# Substitutions in an antibody Fv against a head-to-tail stopper protein

The target is a head-to-tail stopper from Nocardioides sp. JQ2195, a type of protein found where a phage's head joins its tail. The site poses a mixed chemical problem. Its strands offer a greasy surface (Ile4, Val5, Val9, Pro27, Pro31, Leu73) interrupted by acids (Glu25, Asp29) and a base (Arg32), and a nearby loop adds Asp75 and Gly76. A binder has to cover the greasy part while answering charges of both signs. All structures and binding effects described here are computed, not measured.

Target sequence: MRRIVVTHVQVTETTDDYGNTVTVETPVDVPRCLLAPRSSTERTDPHSPAVISGSQLYMPARSTPPAPADYFLIDGKRYDAEGEPGVWPGRGIEVAVKHIP

Starting design, an antibody Fv: VH: EVQLQESGPSLVKPSQTLSLTCSVTGDSVTRYRWSWIRKFPGNKLEYMGYIFVSGSTYYHPSLKSRISITRDTSKNQYYLQLNSVTTEDTATYYCARQRLEYWGQGTSVTVSS VL: DIVLTQSPATLSVTPGDSVSLSCRASQSVGEDVHWYQQKSHESPRLLIKYTDMLESGIPSRFSGSGSGTDFTLSINSVETEDFGMYFCQQVKTLPSTFGGGTKLEIK

This is the structural model for those sequences.
Amino acid sequence: MRRIVVTHVQVTETTDDYGNTVTVETPVDVPRCLLAPRSSTERTDPHSPAVISGSQLYMPARSTPPAPADYFLIDGKRYDAEGEPGVWPGRGIEVAVKHIP
Amino acid sequence: EVQLQESGPSLVKPSQTLSLTCSVTGDSVTRYRWSWIRKFPGNKLEYMGYIFVSGSTYYHPSLKSRISITRDTSKNQYYLQLNSVTTEDTATYYCARQRLEYWGQGTSVTVSS
Amino acid sequence: DIVLTQSPATLSVTPGDSVSLSCRASQSVGEDVHWYQQKSHESPRLLIKYTDMLESGIPSRFSGSGSGTDFTLSINSVETEDFGMYFCQQVKTLPSTFGGGTKLEIK
Repeated sequence: MRRIVVTHVQVTETTDDYGNTVTVETPVDVPRCLLAPRSSTERTDPHSPAVISGSQLYMPARSTPPAPADYFLIDGKRYDAEGEPGVWPGRGIEVAVKHIP
Repeated sequence: EVQLQESGPSLVKPSQTLSLTCSVTGDSVTRYRWSWIRKFPGNKLEYMGYIFVSGSTYYHPSLKSRISITRDTSKNQYYLQLNSVTTEDTATYYCARQRLEYWGQGTSVTVSS
Repeated sequence: DIVLTQSPATLSVTPGDSVSLSCRASQSVGEDVHWYQQKSHESPRLLIKYTDMLESGIPSRFSGSGSGTDFTLSINSVETEDFGMYFCQQVKTLPSTFGGGTKLEIK
């Protein structure tokens, strides 16, 4: 399985001098990630291929887990996190992600 | 396939503004980090800055007062503007994608009276 | 700014030799070093990203190693097409910086 570089876009919100919400996006490249499809096992049509309902992103243990507003760019495609990241100290971080068209 | 092509003047006078265009085919300028890099005489490379997916930019601190990187998504192009040039800005200018895996061919710019 | 020092400045070899090119950073950059090849009249070409991740389409005779401040690009059995300039780049700390290059030339 080939390891990839993923861009973790860290999103923070701050307030300007006029009280407006301002979004700041900080792209952080994360090498040595794995992206695997997350197939649905609940098929109702045996003649159709399994539906790929999302992906699982595996990040090195030293990576920053995604905050709720963060997203990922993988080969120019946006992926949003689904649910809380799984943090495995010393082993890695796993994040369920969904491609956003 | 992804291709990048720089265009612009090859000669600029001191104190003028250098304006370069990077034309992108095979990709969208809204999907990646798009960079400008220059190579000085003597093989010294400098990372000048980028424009990110969101349209936000990063500039090398030494250039921040006089550099601008912009894009036109309808033309699938992004641009370098460097104000108040001196002979020290003489270089070959490259555009490049994301982690610099695709580069344009480079355009040689001389700043001279 | 993080300074990258490449050595040697010039490396003269015969095709078939195996070589190592050095890149040393003025402070730790973790594993965040890329390597580029640039031949005469061509644009730089990404060879290796993040110390040891070989870019797609790059021959397996290229490999990278190191961490912290000391990094190496290795070419196993140099071919005639490999002669040219080699640059390292750190991507840990903005501004990203490049080394001064090593010229690989035929003996």

Numbering runs sequentially along each chain. Binder residues are always labelled heavy or light; residues without a label belong to the target.

## 1. Heavy R31S/light Y50Q

Heavy Arg31, in CDR-H1, hydrogen-bonds to the backbone of Gly76 and packs against it. Light Tyr50, in CDR-L2, packs on Val5 and Pro31, hydrogen-bonds to Asp29, and makes a backbone hydrogen bond to Arg32. The double mutant is predicted to bind more weakly than the starting design, which remains the running best. Heavy Ser31 keeps only the packing on Gly76, while light Gln50 loses Val5 and Asp29. Losing the aromatic ring probably matters, but the two effects cannot be separated.

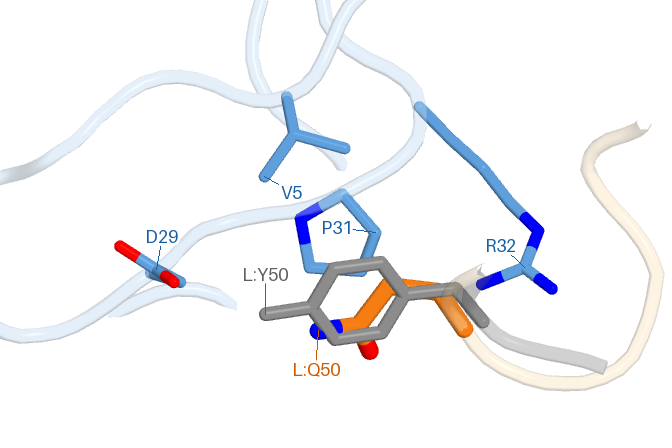
Light Y50Q near Val5, Asp29, Pro31 and Arg32, with the old side chain in gray, the new one in orange and the target's residues in blue. These views use one predicted model apiece and draw its polar contacts as dashes; only those that persist from model to model count as bonds in the text.

## 2. Heavy Y50M/light Y50S

Heavy Tyr50, in CDR-H2, only grazes Pro27. Light Tyr50 has the Val5, Pro31, Asp29 and Arg32 contacts described above. Predicted binding is much weaker, and the running best stands. The model finds no reliable placement for this mutant, so there are no new contacts to read. Serine is too small to replace a tyrosine's packing, which may contribute, though heavy Y50M changes at the same time.

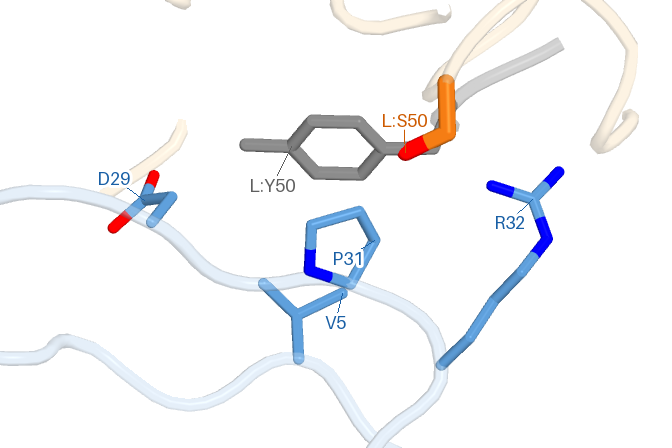
Light Y50S near Val5, Asp29, Pro31 and Arg32.

## 3. Light Y50R

This substitution tests light Tyr50 alone, replacing the ring that spans Val5, Pro31, Asp29 and Arg32 with a long, positively charged chain. The mutant is predicted to bind much more weakly, and the running best is unchanged. Again no trustworthy pose emerges. A likely reason is that a positive charge is unwelcome beside Arg32.

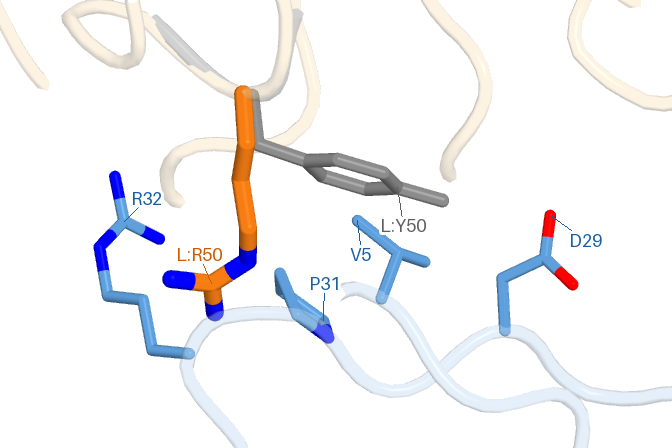
Light Y50R, laid onto the earlier design's pose, near Val5, Asp29, Pro31 and Arg32.

## 4. Heavy R97N

Heavy Arg97, in CDR-H3, has no lasting contact with the target in the running best. Its substitution by asparagine is nevertheless predicted to diminish binding, so arginine stays. Heavy Asn97 makes no lasting contact either. Elsewhere, heavy Tyr50 gains packing on Pro27, while heavy Tyr32 loses its hydrogen bond to the Asp75 side chain. That loss may contribute, but the contacts do not fully explain the result.

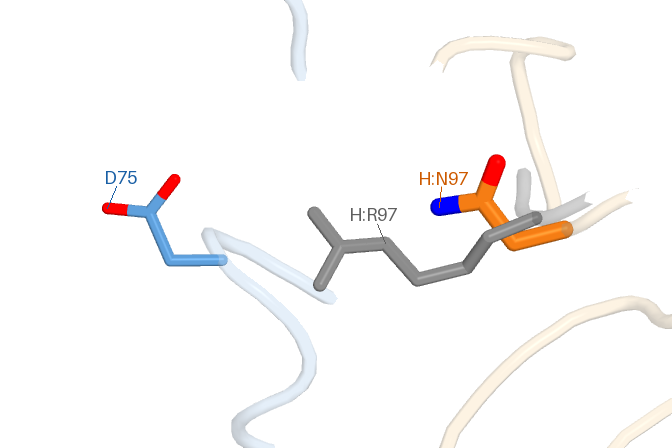
Heavy R97N near Asp75.

## 5. Light Y50E

Here light Tyr50, with its packing on Val5 and Pro31 and its hydrogen bonds to Asp29 and Arg32, gives way to an acid. Predicted binding is much weaker, and the mutant is not carried forward. The model cannot place it with confidence. Glutamate could in principle pair with Arg32, but it brings a negative charge close to Asp29 and lacks the ring that covers the greasy residues, which probably outweighs any gain.

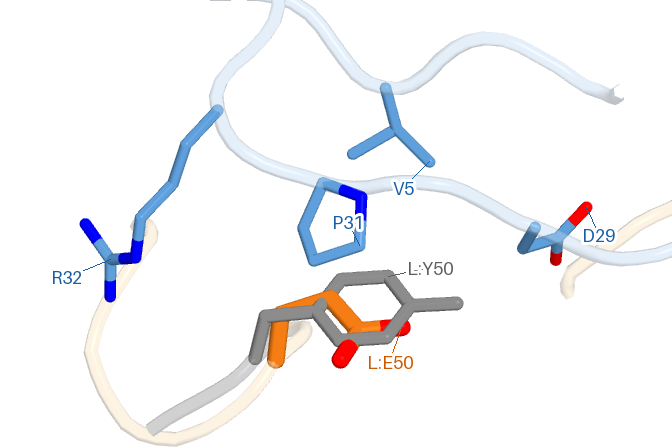
Light Y50E near Val5, Asp29, Pro31 and Arg32.

## 6. Heavy R97Y/light Y50L

Heavy Arg97 again starts without a lasting target contact, and light Tyr50 starts with its full set. Together the substitutions are predicted to diminish binding greatly, leaving the running best in place. No dependable pose is available, so the contacts offer no explanation, and this mutant alone cannot show which substitution does the harm.

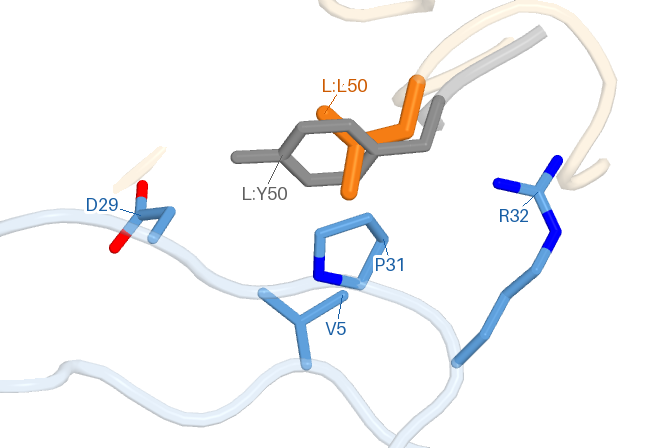
Light Y50L near Val5, Asp29, Pro31 and Arg32.

## 7. Heavy S54D/light M53F

Heavy Ser54, in CDR-H2, hydrogen-bonds to Glu25. Light Met53, in CDR-L2, packs on Ile4 and Val5. The double mutant is predicted to bind more weakly, and neither substitution is kept. Heavy Asp54 hydrogen-bonds to the backbone of Glu25 but sits close to that residue's like charge, a probable source of strain. Light Phe53 keeps Val5 and loses Ile4. Heavy Tyr32 also loses its hydrogen bonds to Asp75, so the blame cannot be divided.

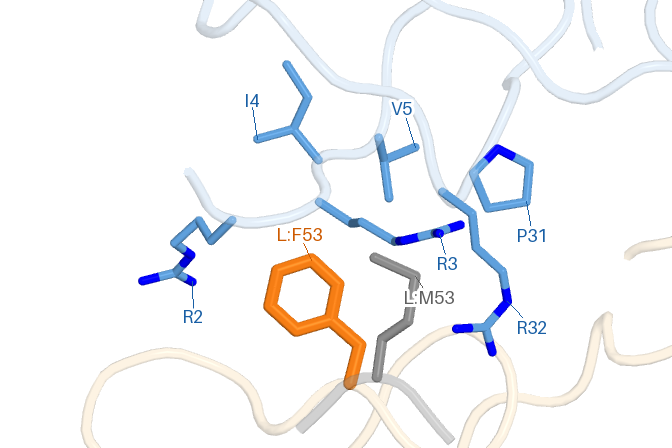
Light M53F near Arg2, Arg3, Ile4, Val5, Pro31 and Arg32.

## 8. Light M53V

Now light Met53, packed on Ile4 and Val5, is shortened to valine with nothing else altered. Predicted binding is weaker, and methionine remains in the running best. Light Val53 has no lasting target contact, and light Lys49 also stops packing on Val5. The simplest inference is that valine is too short to reach the greasy patch.

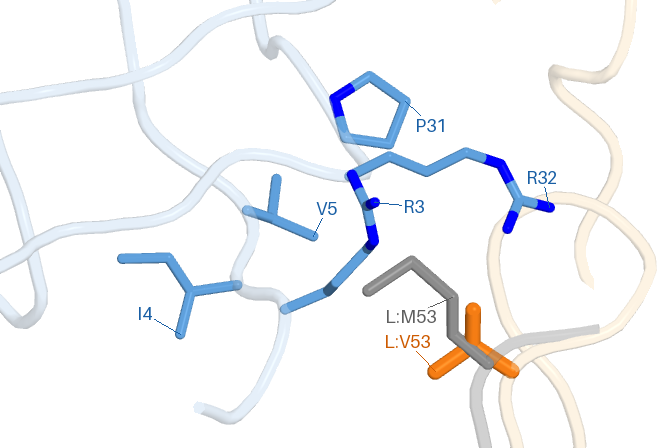
Light M53V near Arg3, Ile4, Val5, Pro31 and Arg32.

## 9. Heavy Y32N/heavy Y50W

Heavy Tyr32, in CDR-H1, hydrogen-bonds to both the backbone and side chain of Asp75 and packs on Asp75 and Gly76. Heavy Tyr50 just brushes Pro27. The mutant is predicted to bind about as well as the running best, which is retained. Heavy Asn32 keeps only Gly76, whereas heavy Trp50 packs on Pro27, and heavy Phe52 and heavy Ser54 pack on Glu25. The larger aromatic at heavy 50 may offset what is lost at heavy 32, but the pair does not prove it.

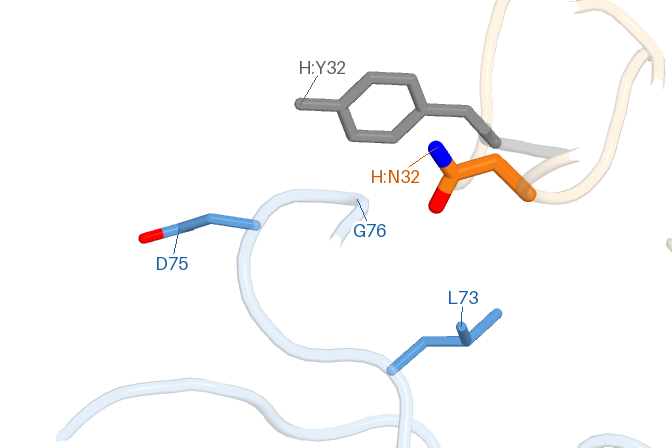
Heavy Y32N near Leu73, Asp75 and Gly76.

## 10. Heavy R31M

Heavy Arg31, which hydrogen-bonds to the backbone of Gly76 and packs on it, becomes an uncharged methionine. Predicted binding is essentially unchanged, and the running best keeps its arginine. Heavy Met31 still packs on Gly76 without the hydrogen bond. Heavy Tyr32 loses its bond to the Asp75 side chain, while heavy Tyr50 gains Pro27. The positive charge at heavy 31 therefore seems dispensable.

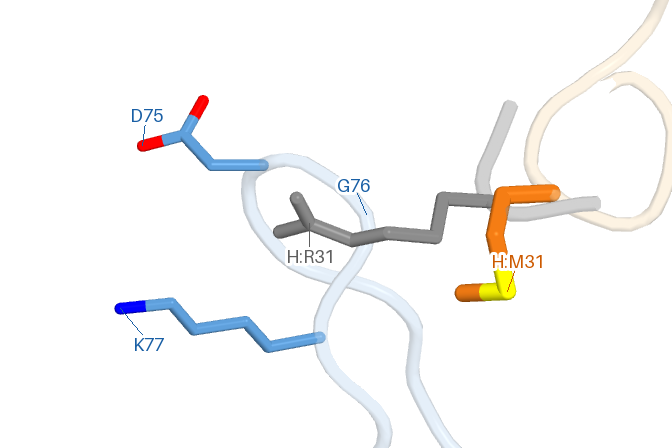
Heavy R31M near Asp75, Gly76 and Lys77.

## 11. Light Y50L

This mutant carries the leucine at light 50 by itself, replacing the tyrosine that touches Val5, Pro31, Asp29 and Arg32. It is predicted to bind more weakly, and the running best does not change. Light Leu50 still packs on Val5 and Pro31 but makes neither hydrogen bond, which suggests that greasy contact alone is not enough here. The loss is smaller than when heavy R97Y is also present, a hint that tyrosine at heavy 97 adds harm of its own.

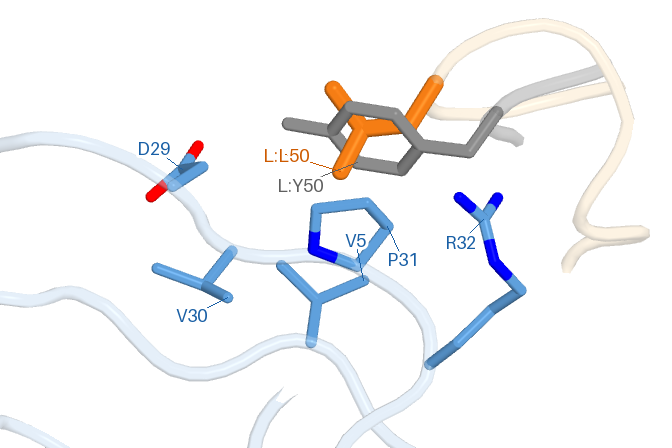
Light Y50L near Val5, Asp29, Val30, Pro31 and Arg32.

## 12. Heavy R33K/light Y50R

Heavy Arg33, in CDR-H1, forms a salt bridge with Asp29, and light Tyr50 hydrogen-bonds to the same residue. With both replaced, predicted binding is much weaker, and the running best is kept. The model gives no reliable pose. Since light Y50R alone is also predicted to be much weaker, this mutant says little about lysine at heavy 33.

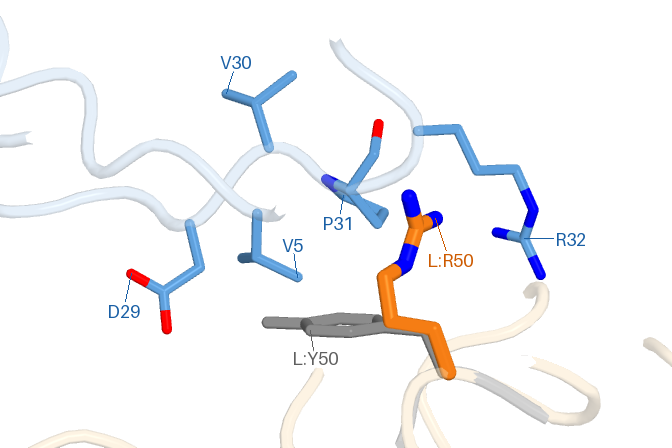
Light Y50R, laid onto the earlier design's pose, near Val5, Asp29, Val30, Pro31 and Arg32.

## 13. Heavy R99Q

Heavy Arg99, in CDR-H3, packs on Val5 and forms a salt bridge with Asp29. The glutamine mutant is predicted to bind more tightly and becomes the running best. Heavy Gln99 still packs on Val5 and replaces the salt bridge with a hydrogen bond to Asp29. Heavy Arg33 already answers that acid's charge, so a second arginine is probably unnecessary.

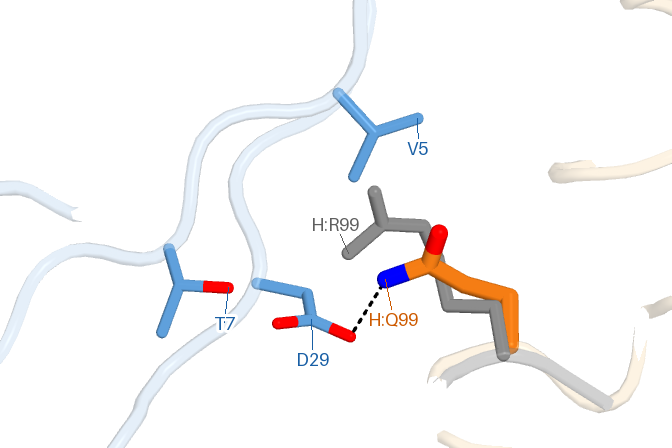
Heavy R99Q near Val5, Thr7 and Asp29.

## 14. Heavy V29I/heavy R31D

Heavy Val29, in CDR-H1, has no lasting target contact. In the new running best, heavy Arg31 hydrogen-bonds to the backbone of Asp75 and Gly76 and packs on Gly76. This pair is predicted to boost binding, and both substitutions are carried forward. Heavy Ile29 still touches nothing steadily, and heavy Asp31 keeps only the packing on Gly76. The contacts do not explain the gain, nor can it be assigned to either substitution.

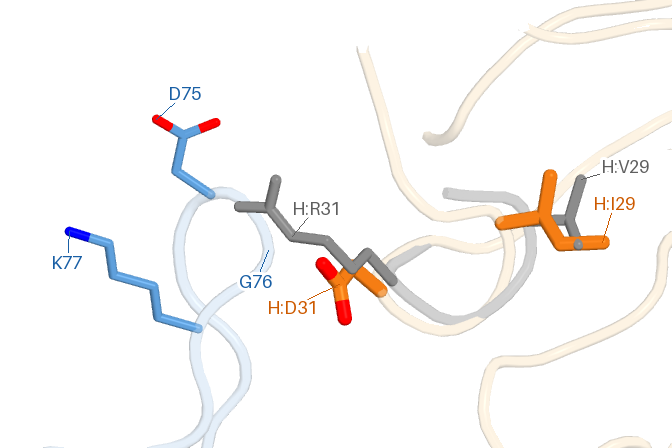
Heavy V29I and heavy R31D near Asp75, Gly76 and Lys77.

## 15. Heavy Y32E

Heavy Tyr32 hydrogen-bonds to the backbone and side chain of Asp75 and packs on Asp75 and Gly76. Exchanging it for glutamate is predicted to diminish binding, so the running best keeps tyrosine. Heavy Glu32 hydrogen-bonds to the backbone of Gly76 and packs there, but its contacts with Asp75 are gone. Placing an acid near acidic Asp75 is a likely cause.

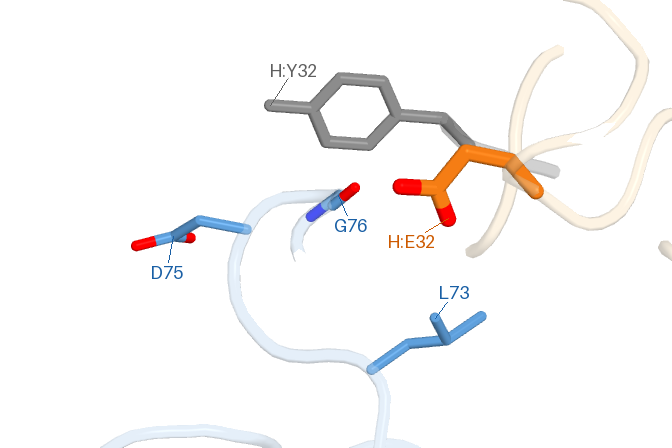
Heavy Y32E near Leu73, Asp75 and Gly76.

## 16. Heavy Q99M

Heavy Gln99, carried in the running best, packs on Val5 and hydrogen-bonds to Asp29. With methionine in its place, predicted binding stays about level, and glutamine is retained. Heavy Met99 packs on both Val5 and Asp29. Greasy contact appears to make up for the lost hydrogen bond.

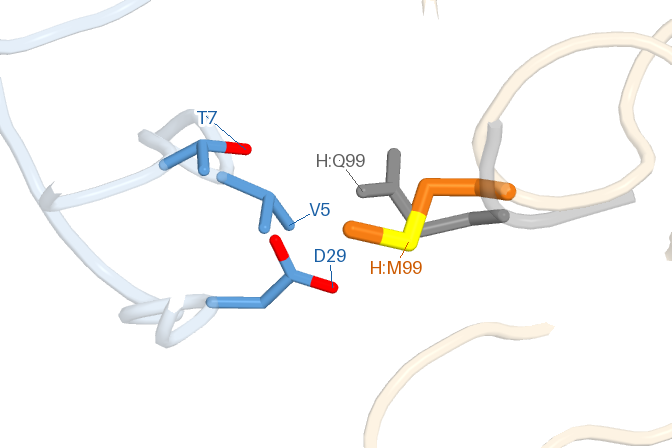
Heavy Q99M near Val5, Thr7 and Asp29.

## 17. Heavy Q98D/heavy Q99M

Heavy Gln98, in CDR-H3, hydrogen-bonds to Thr7, and heavy Gln99 touches Val5 and Asp29 as before. The double mutant is predicted to bind more tightly and becomes the running best. Heavy Asp98 has no lasting contact and heavy Met99 packs on Val5 and Asp29, while heavy Arg97 gains a salt bridge with Asp75. As heavy Q99M alone is neutral, heavy Q98D probably supplies the gain, perhaps through that new salt bridge.

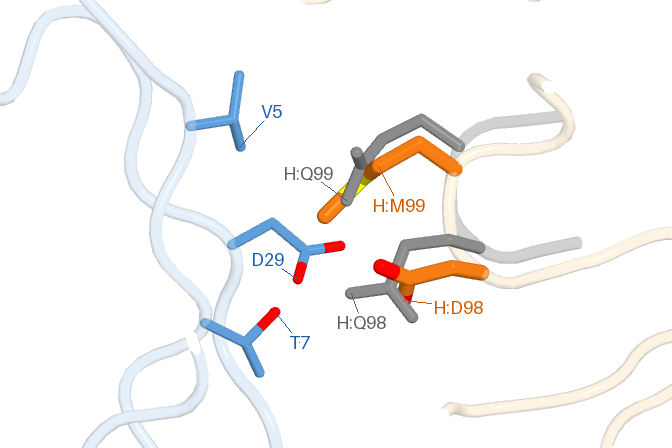
Heavy Q98D and heavy Q99M near Val5, Thr7 and Asp29.

## The best design and what the target wants

The last mutant is the overall best. It combines heavy V29I, R31D, Q98D and R99M, and is predicted to bind much more tightly than the starting design.

Final design: VH: EVQLQESGPSLVKPSQTLSLTCSVTGDSITDYRWSWIRKFPGNKLEYMGYIFVSGSTYYHPSLKSRISITRDTSKNQYYLQLNSVTTEDTATYYCARDMLEYWGQGTSVTVSS VL: DIVLTQSPATLSVTPGDSVSLSCRASQSVGEDVHWYQQKSHESPRLLIKYTDMLESGIPSRFSGSGSGTDFTLSINSVETEDFGMYFCQQVKTLPSTFGGGTKLEIK

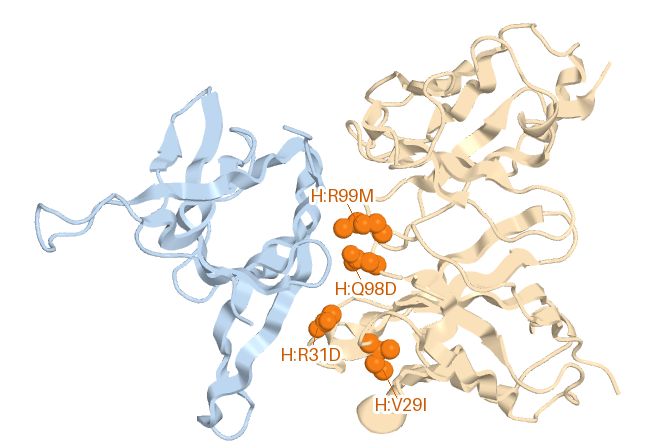
The whole final complex, with the target in pale blue, the binder in pale orange and the side chains that differ from the start as orange spheres.

The predictions favor a tyrosine at light 50, where ring and polar group serve a spot that is both greasy and charged. Every replacement tried there is predicted to be weaker; arginine, glutamate and leucine show this on their own, glutamine and serine only in pairs. Light 53 favors a long, flexible, greasy side chain: valine falls short, while phenylalanine was seen only beside another substitution.

On the heavy chain, position 32 suits tyrosine facing Asp75 and Gly76, and an acid there is best avoided. Asparagine looks tolerable, but only together with tryptophan at heavy 50. Position 99 favors a neutral side chain that covers Val5, with glutamine and methionine about equal. Arginine at 97 is worth keeping, since it can pair with Asp75 and asparagine is predicted to be weaker. Heavy Arg33 holds Asp29 in the final model, though no mutant tests it cleanly.

Heavy 31 does not need its arginine. Aspartate there is favored only in combination with isoleucine at heavy 29, and aspartate at heavy 98 only alongside methionine at 99. At heavy 54, an acid facing Glu25 looks unwise, although that evidence also comes from a pair.